# Side-chain changes in an antibody against a winged helix-turn-helix protein

The target was a bacterial winged helix-turn-helix domain-containing protein, possibly a single domain of it. The antibody Fv was modelled against a mostly helical site with adjoining loops.

Target sequence: MFKERREYMTELNPFKDNDPAIIQRLVFNLLNKGGKYSSADISIKLHISDPRGHIAKLRQKGVPILDEWCVSELGNRYKRYFIL

Starting Fv: VH: QVQLVQSGAEVKKPGASVKVSCKASGYTFTDYLINWVRQAPGQGLEWMGWIVPKNGKTNYAQKVQGRVTMTADTSTSTAYMDLRSLRSDDTAVYYCARGFYHDGLIILGYMDVWGQGTTVTVSS VL: DIVMTQTPLSLSVTPGQPASISCKSSQSLLVEDLYNDLYWYLQKPGQPPQLLIYEGSYRFSGVPDRFSGSGSGTDFTLKISRVEAEDVGIYYCMQGVNNTGTFGQGTKVEIK

The predicted pose of the binder on its target:
């Protein structure tokens, strides 16, 4: 165990832990509370870099995650994800 | 480094109270929950309860409900477990362990860091 | 209350041989039809417990791959493919359903 690596990683951040099972529980918990979230919303709120990959895995497990296309104020298309 | 450091051993008489401290360092104390788990001599592990330091919410095992109070001081990053009306069968090693907490989601069984334990002996 | 039952309670193993520990719960631990709220711990002599397996089958960081968890619902198994001297201790299963915790009785693993 190196001092430089320990000081760089002194605080174990649960949102940066590369643990797909825990990240998927976080994404599921967020969506299951209700509301509609873009990929960017999920990324910011949960501090994760690839919400869409985790959404795909949850869908493979049978979670009924829906999406809809939206248009930003600048005209760009994006998806919002939700559970009814 | 992430660590939980507990207060020292205690010897108590039946009917007394004990307050064990658990000081967290190396992580953001309010980002996790703290479990308390005890182990009587020669016996298995027994979950006692948890506290969420961010909001003070607690949940206690039914066996100790009414005799235990768990608190957290976020200014000192320290959790406390106060057990009252002690009996001889409360003799045990008491552990604190952090569990997962995020935005109302609790994964209490994900106890990745444990304190060193505090021996509490209750005898006449 | 959920009752957690481990078998066997004691296991004596020749080094290099496999070991298997069963944990049965009185109620399903499968939450939201998605994850099993089941954990395995090892308590080595004179140490606090350490997490081995979470959600029934995922190895915690730094746990050797000779440890594996399997099962779902009410029946769970911890396997050690080749027992080493450092694996000696007491193994506990634990459930976390409904934000409450219950440990199994423990399984003591010794070297012959």

All structures and outcomes here were computed, and none was confirmed by experiment. Binder residues carry VH or VL and are numbered sequentially along each chain; unprefixed residues belong to the target. Each design was built from and compared with the incumbent, the best so far.

## 1. VH L105->W

VH L105 in CDR-H3 lay against target R25, L26 and N29. Tryptophan was predicted to destabilize the complex severely and was dropped. No reliable pose emerged, so it is only an inference that the indole was too bulky for this helix face.

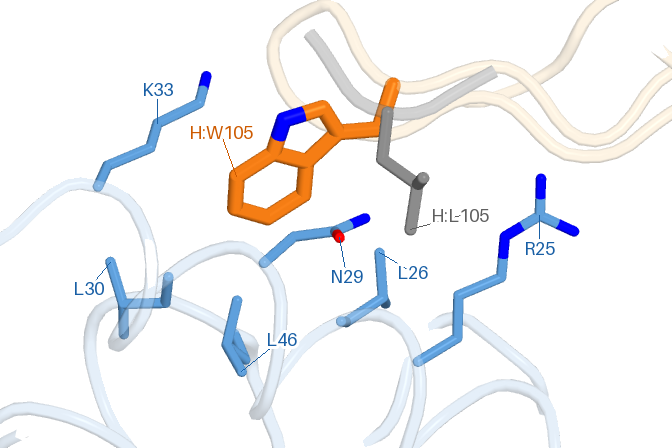
VH L105->W near R25, L26 and N29, with the old side chain gray, the new one orange and target residues blue. Each close-up shows one of several predicted models, with close polar atoms joined by dashes; only those that persist from model to model count as bonds in the text.

## 2. VL Y35->F

VL Y35 in CDR-L1 rested on R25. Removing its hydroxyl was predicted to stabilize the complex, giving a new incumbent. Phenylalanine touched Q24 and F28 as well as R25, and VH Y110 gained a hydrogen bond to D19. The plain ring probably suited the nonpolar surface around F28 better.

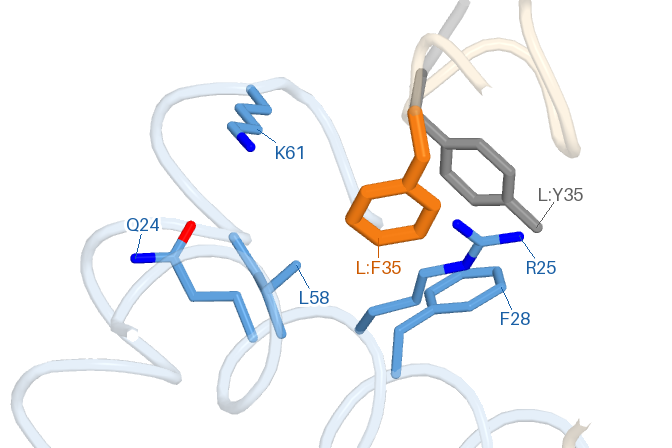
VL Y35->F beside Q24, R25 and F28.

## 3. VH L108->P

Although in CDR-H3, VH L108 had no consistent target contact. Proline left predicted stability about the same and was not kept. It made no steady contact either, and VH D103 reached K45 and L46 without evident benefit.

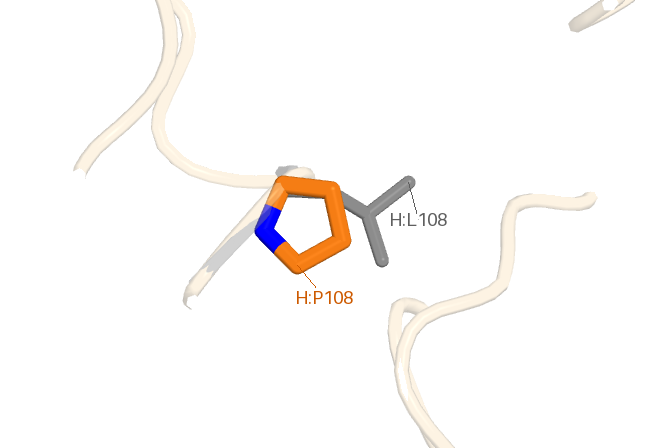
VH L108->P, with no target residue close enough to draw.

## 4. VH Y27->L

VH Y27 in CDR-H1 also lacked a steady partner. Leucine was predicted neither to stabilize nor to destabilize the complex, so the incumbent stayed. It found no partner of its own, suggesting that the ring mattered little here.

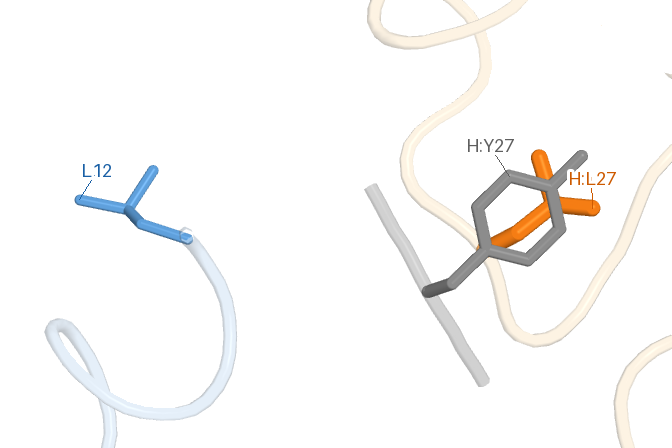
VH Y27->L near L12.

## 5. VH H102->E / VH Y110->D / VL E55->D

In CDR-H3, VH H102 touched L26, while VH Y110 hydrogen-bonded to D19 and leaned on I22. VL E55 in CDR-L2 touched A21 and formed a salt bridge with R25. Together, the changes were predicted to destabilize the complex and were discarded.

The pose shifted. VH E102 kept L26 and paired with K16, but VH D110 traded its old partners for F15, and the shorter VL D55 lost the salt bridge. Those losses plausibly outweighed the gains, though no single change could be blamed.

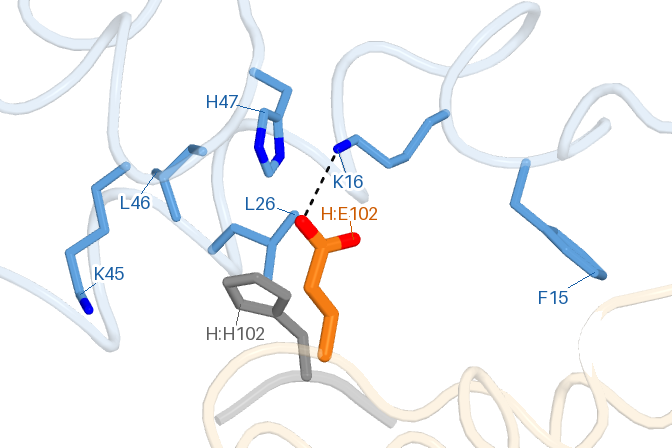
VH H102->E among F15, K16 and L26.

## 6. VL F60->Y

VL F60 in CDR-L2 made no lasting target contact. Adding a hydroxyl had no clear effect on predicted stability, and phenylalanine remained. The pose moved, but tyrosine likewise stayed unengaged.

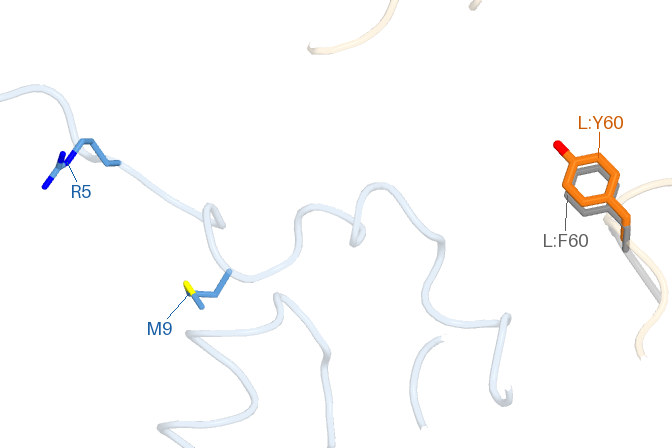
VL F60->Y near R5 and M9.

## 7. VH F100->L / VH L108->I / VL E32->N

VH F100 in CDR-H3 covered I22 and L26, VH L108 had no steady partner, and VL E32 in CDR-L1 touched F28. The combination was predicted to be roughly neutral and was set aside. VH L100 contacted P14 and I22, VH I108 remained unengaged, and VL N32 kept F28. The individual effects could have been small or could have cancelled.

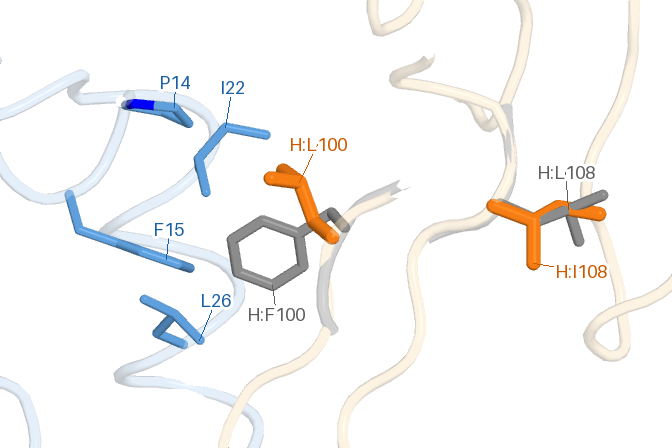
VH F100->L / VH L108->I with P14, F15, I22 and L26.

## 8. VL L34->K

VL L34 in CDR-L1 nestled among F28, K61 and V63. Lysine was predicted to destabilize the complex, so leucine stayed. Only the V63 contact survived, although VL F35 gained L58. A flexible, charged chain probably filled this nonpolar patch poorly and may have been repelled by K61.

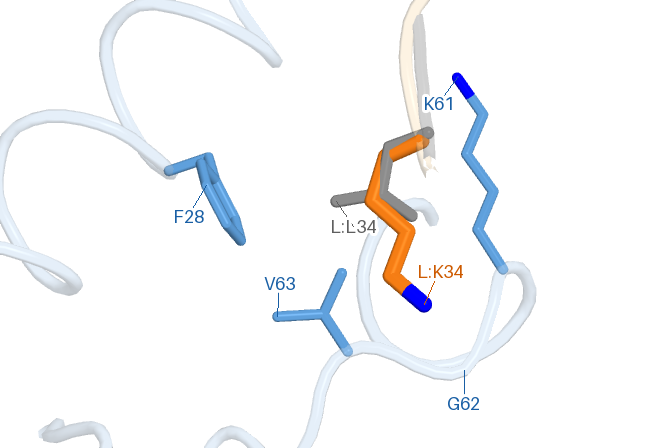
VL L34->K beside F28, K61 and V63.

## 9. VH Y32->Q / VH H102->V / VL Y54->M

VH Y32 in CDR-H1 grazed N13, P14 and F15, and VH H102 touched L26. The framework residue VL Y54 lay against D19 and I22, hydrogen-bonding to the former. This set was predicted to stabilize the complex, and all three changes were carried forward.

In a shifted pose, VH Q32 brushed P14, VH V102 kept L26, and VL M54 retained both neighbors without the hydrogen bond. VH D103 gained a backbone hydrogen bond with N29 and a salt bridge with K45, while VL F35 reached L58. The benefit may have come from this resettling, but could not be assigned to one change.

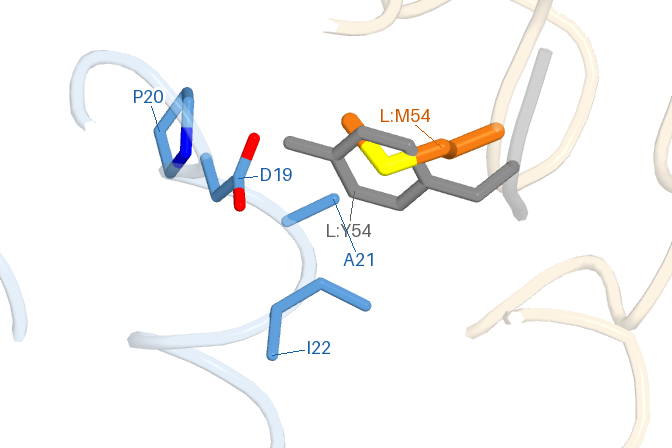
VL Y54->M near D19, A21 and I22.

## 10. VH F100->L

VH F100 now contacted F15, I22 and L26. Leucine alone was predicted to stabilize the complex and joined the incumbent. It touched P14, F15 and I22, and VH Y110 gained a hydrogen bond to the P14 backbone, although VH L105 and VH I107 lost some helix contacts.

The smaller side chain may have let CDR-H3 settle toward the P14 loop. In design 7, different companions and a different background may have masked this benefit.

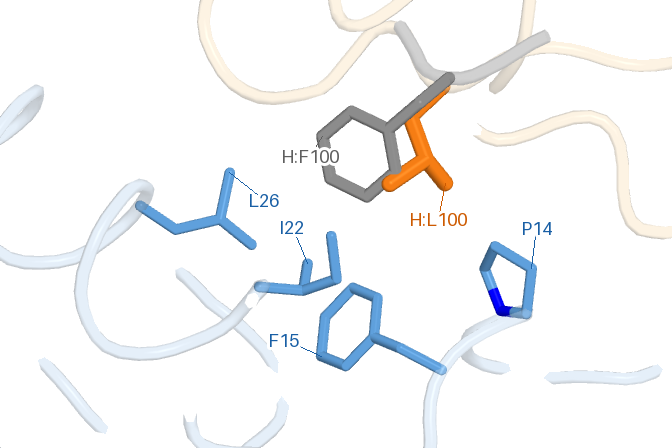
VH F100->L among P14, F15, I22 and L26.

## 11. VL Y58->W

VL Y58 in CDR-L2 lay over P20 and A21. With tryptophan, predicted stability hardly moved, and the incumbent stood. The larger ring touched the same residues, apparently finding little more to cover, while contacts elsewhere were both gained and lost.

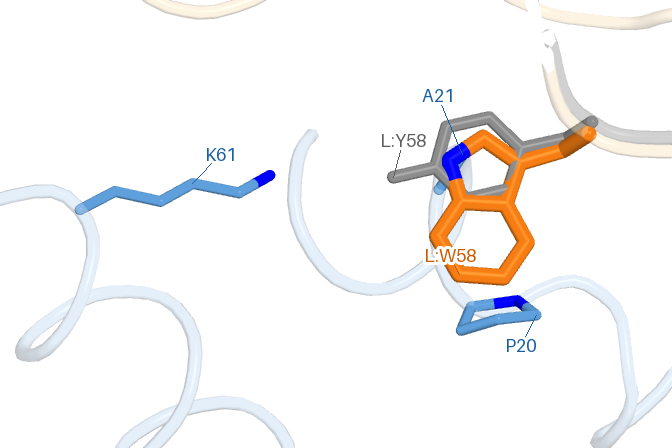
VL Y58->W beside P20 and A21.

## 12. VH Y27->F / VH I107->P / VL L34->I

VH Y27 skimmed T10 and E11, VH I107 in CDR-H3 pressed on R25, and VL L34 contacted F28, K61 and V63. The trio was predicted to destabilize the complex greatly and was rejected.

VH F27 only grazed E11, VH P107 exchanged R25 for I22, and VL I34 kept just F28. VH Y110 switched its hydrogen bond from P14 to D19. Proline may have distorted the loop, or isoleucine's branching may have spoiled the fit; this design could not separate the two.

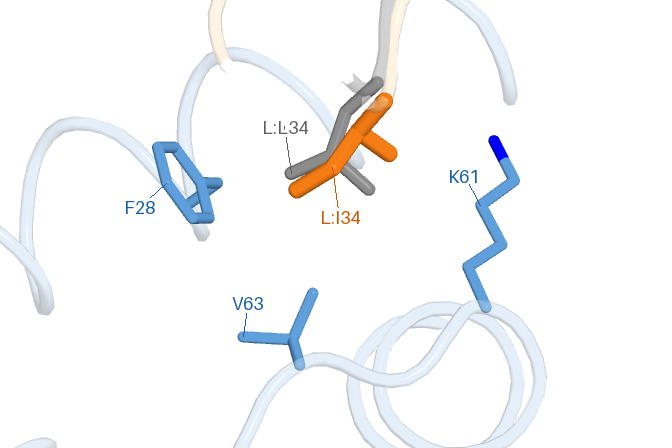
VL L34->I beside F28, K61 and V63.

## 13. VH I107->M

VH I107 still rested on R25. Methionine was predicted to leave the complex about equally stable and was not adopted. It kept R25 and added I22, while VH L105 regained R25. These extra contacts did not explain the flat outcome.

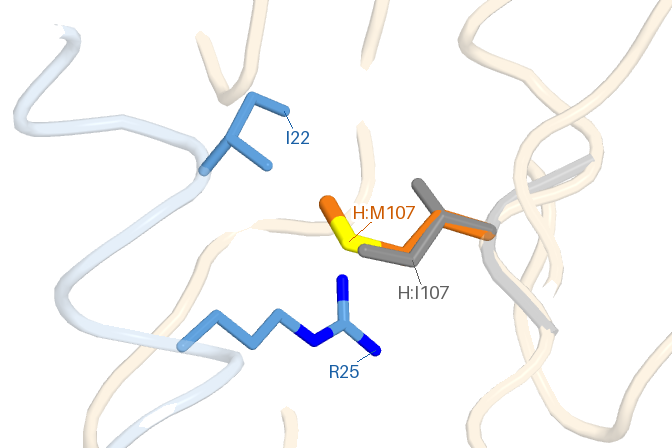
VH I107->M with I22 and R25.

## 14. VL M54->Y

By this point, VL M54 touched only A21. Restoring tyrosine was predicted to stabilize the complex, and this design became the incumbent. The ring again lay against D19 and I22 and hydrogen-bonded to D19, which methionine's side chain cannot do. That likely explained the gain, and suggested that design 9 had advanced despite its methionine.

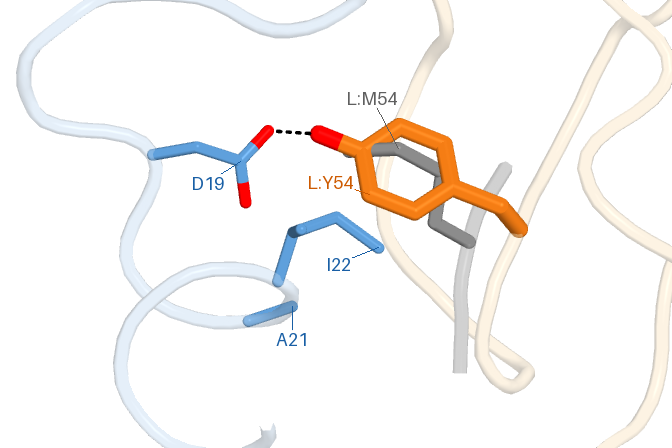
VL M54->Y near D19, A21 and I22.

## 15. VH G26->Y

VH G26 in CDR-H1 lightly brushed T10. Tyrosine made no appreciable difference to predicted stability, so glycine stayed. The new hydrogen bond with E11 joined backbone to backbone, suggesting that the ring itself had little to do.

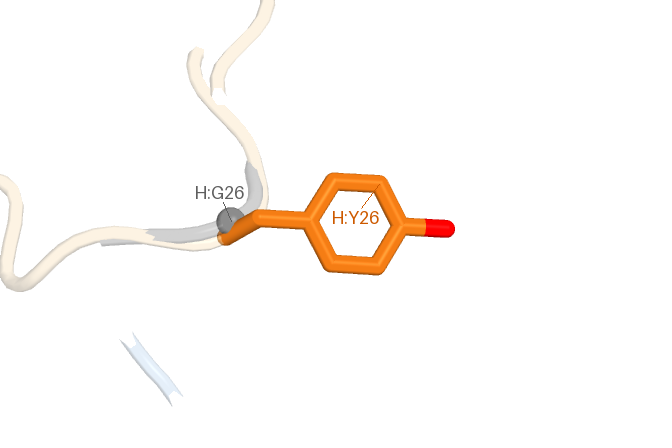
VH G26->Y, with no target residue near enough to draw.

## 16. VH G26->L / VH Q32->R / VH V102->Y

VH G26 grazed T10, VH Q32 sat against P14, and VH V102 touched L26. Enlarging all three was predicted to destabilize the complex sharply, and none was kept.

VH L26, VH R32 and VH Y102 hydrogen-bonded to the backbones of E11, P14 and K45, respectively, and the tyrosine left L26 for F15 and L46. Meanwhile, VH R98 and VH L100 lost P14, and VH D103 lost its K45 salt bridge. The added bulk probably displaced more useful contacts, though the responsible change was not isolated.

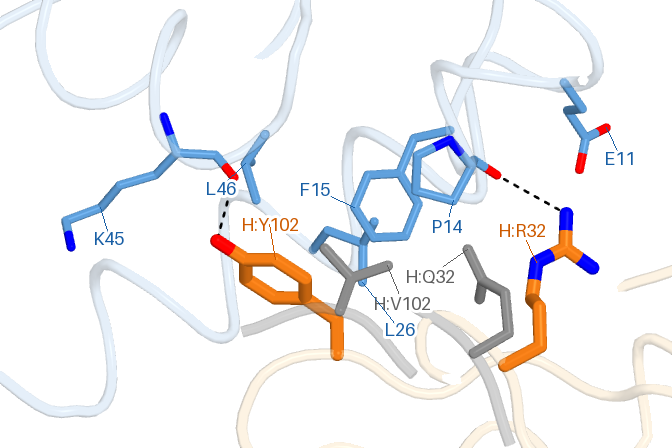
VH V102->Y / VH Q32->R with P14, F15, L26, K45 and L46.

## The resulting design and what the predictions favored

Design 14 was the overall best, predicted to form a far more stable complex than the start. It carried VH Y32->Q / VH F100->L / VH H102->V / VL Y35->F.

Final Fv: VH: QVQLVQSGAEVKKPGASVKVSCKASGYTFTDQLINWVRQAPGQGLEWMGWIVPKNGKTNYAQKVQGRVTMTADTSTSTAYMDLRSLRSDDTAVYYCARGLYVDGLIILGYMDVWGQGTTVTVSS VL: DIVMTQTPLSLSVTPGQPASISCKSSQSLLVEDLFNDLYWYLQKPGQPPQLLIYEGSYRFSGVPDRFSGSGSGTDFTLKISRVEAEDVGIYYCMQGVNNTGTFGQGTKVEIK

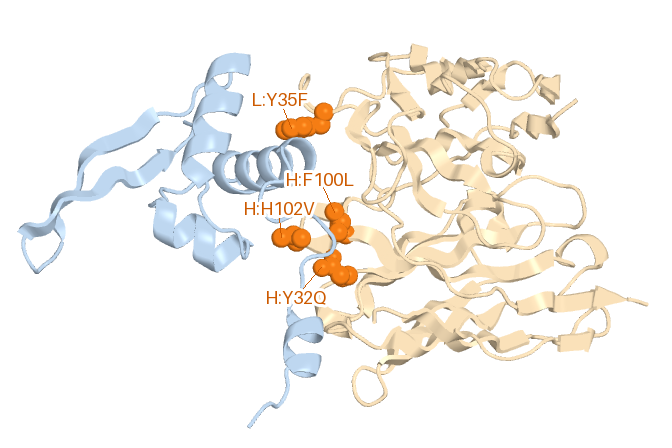
The whole final complex, with the target pale blue, the binder pale orange and side chains differing from the start as orange spheres.

The predictions favored surrounding R25 with nonpolar side chains at VH L105, VH I107 and VL F35, while the acids VL D37 and VL E55 met its charge. Nearby, phenylalanine suited VL 35 better than tyrosine, and leucine at VL 34 fitted the patch formed by F28, K61 and V63.

Around P14, D19 and I22, they favored leucine at VH 100 and tyrosine at VL 54, each supported by a single change. VH Y110 added a ring and a hydrogen bond there, compact VH V102 covered L26, and acidic VH D103 paired with K33 and K45, although none of these three was tested alone.

The predictions argued against tryptophan at VH 105 and lysine at VL 34. Combined changes also cast doubt on proline at VH 107, isoleucine at VL 34, aspartate at VH 110 or VL 55, and arginine at VH 32 alongside tyrosine at VH 102. Changes at the fringe offered little, and extra contacts alone did not guarantee greater predicted stability.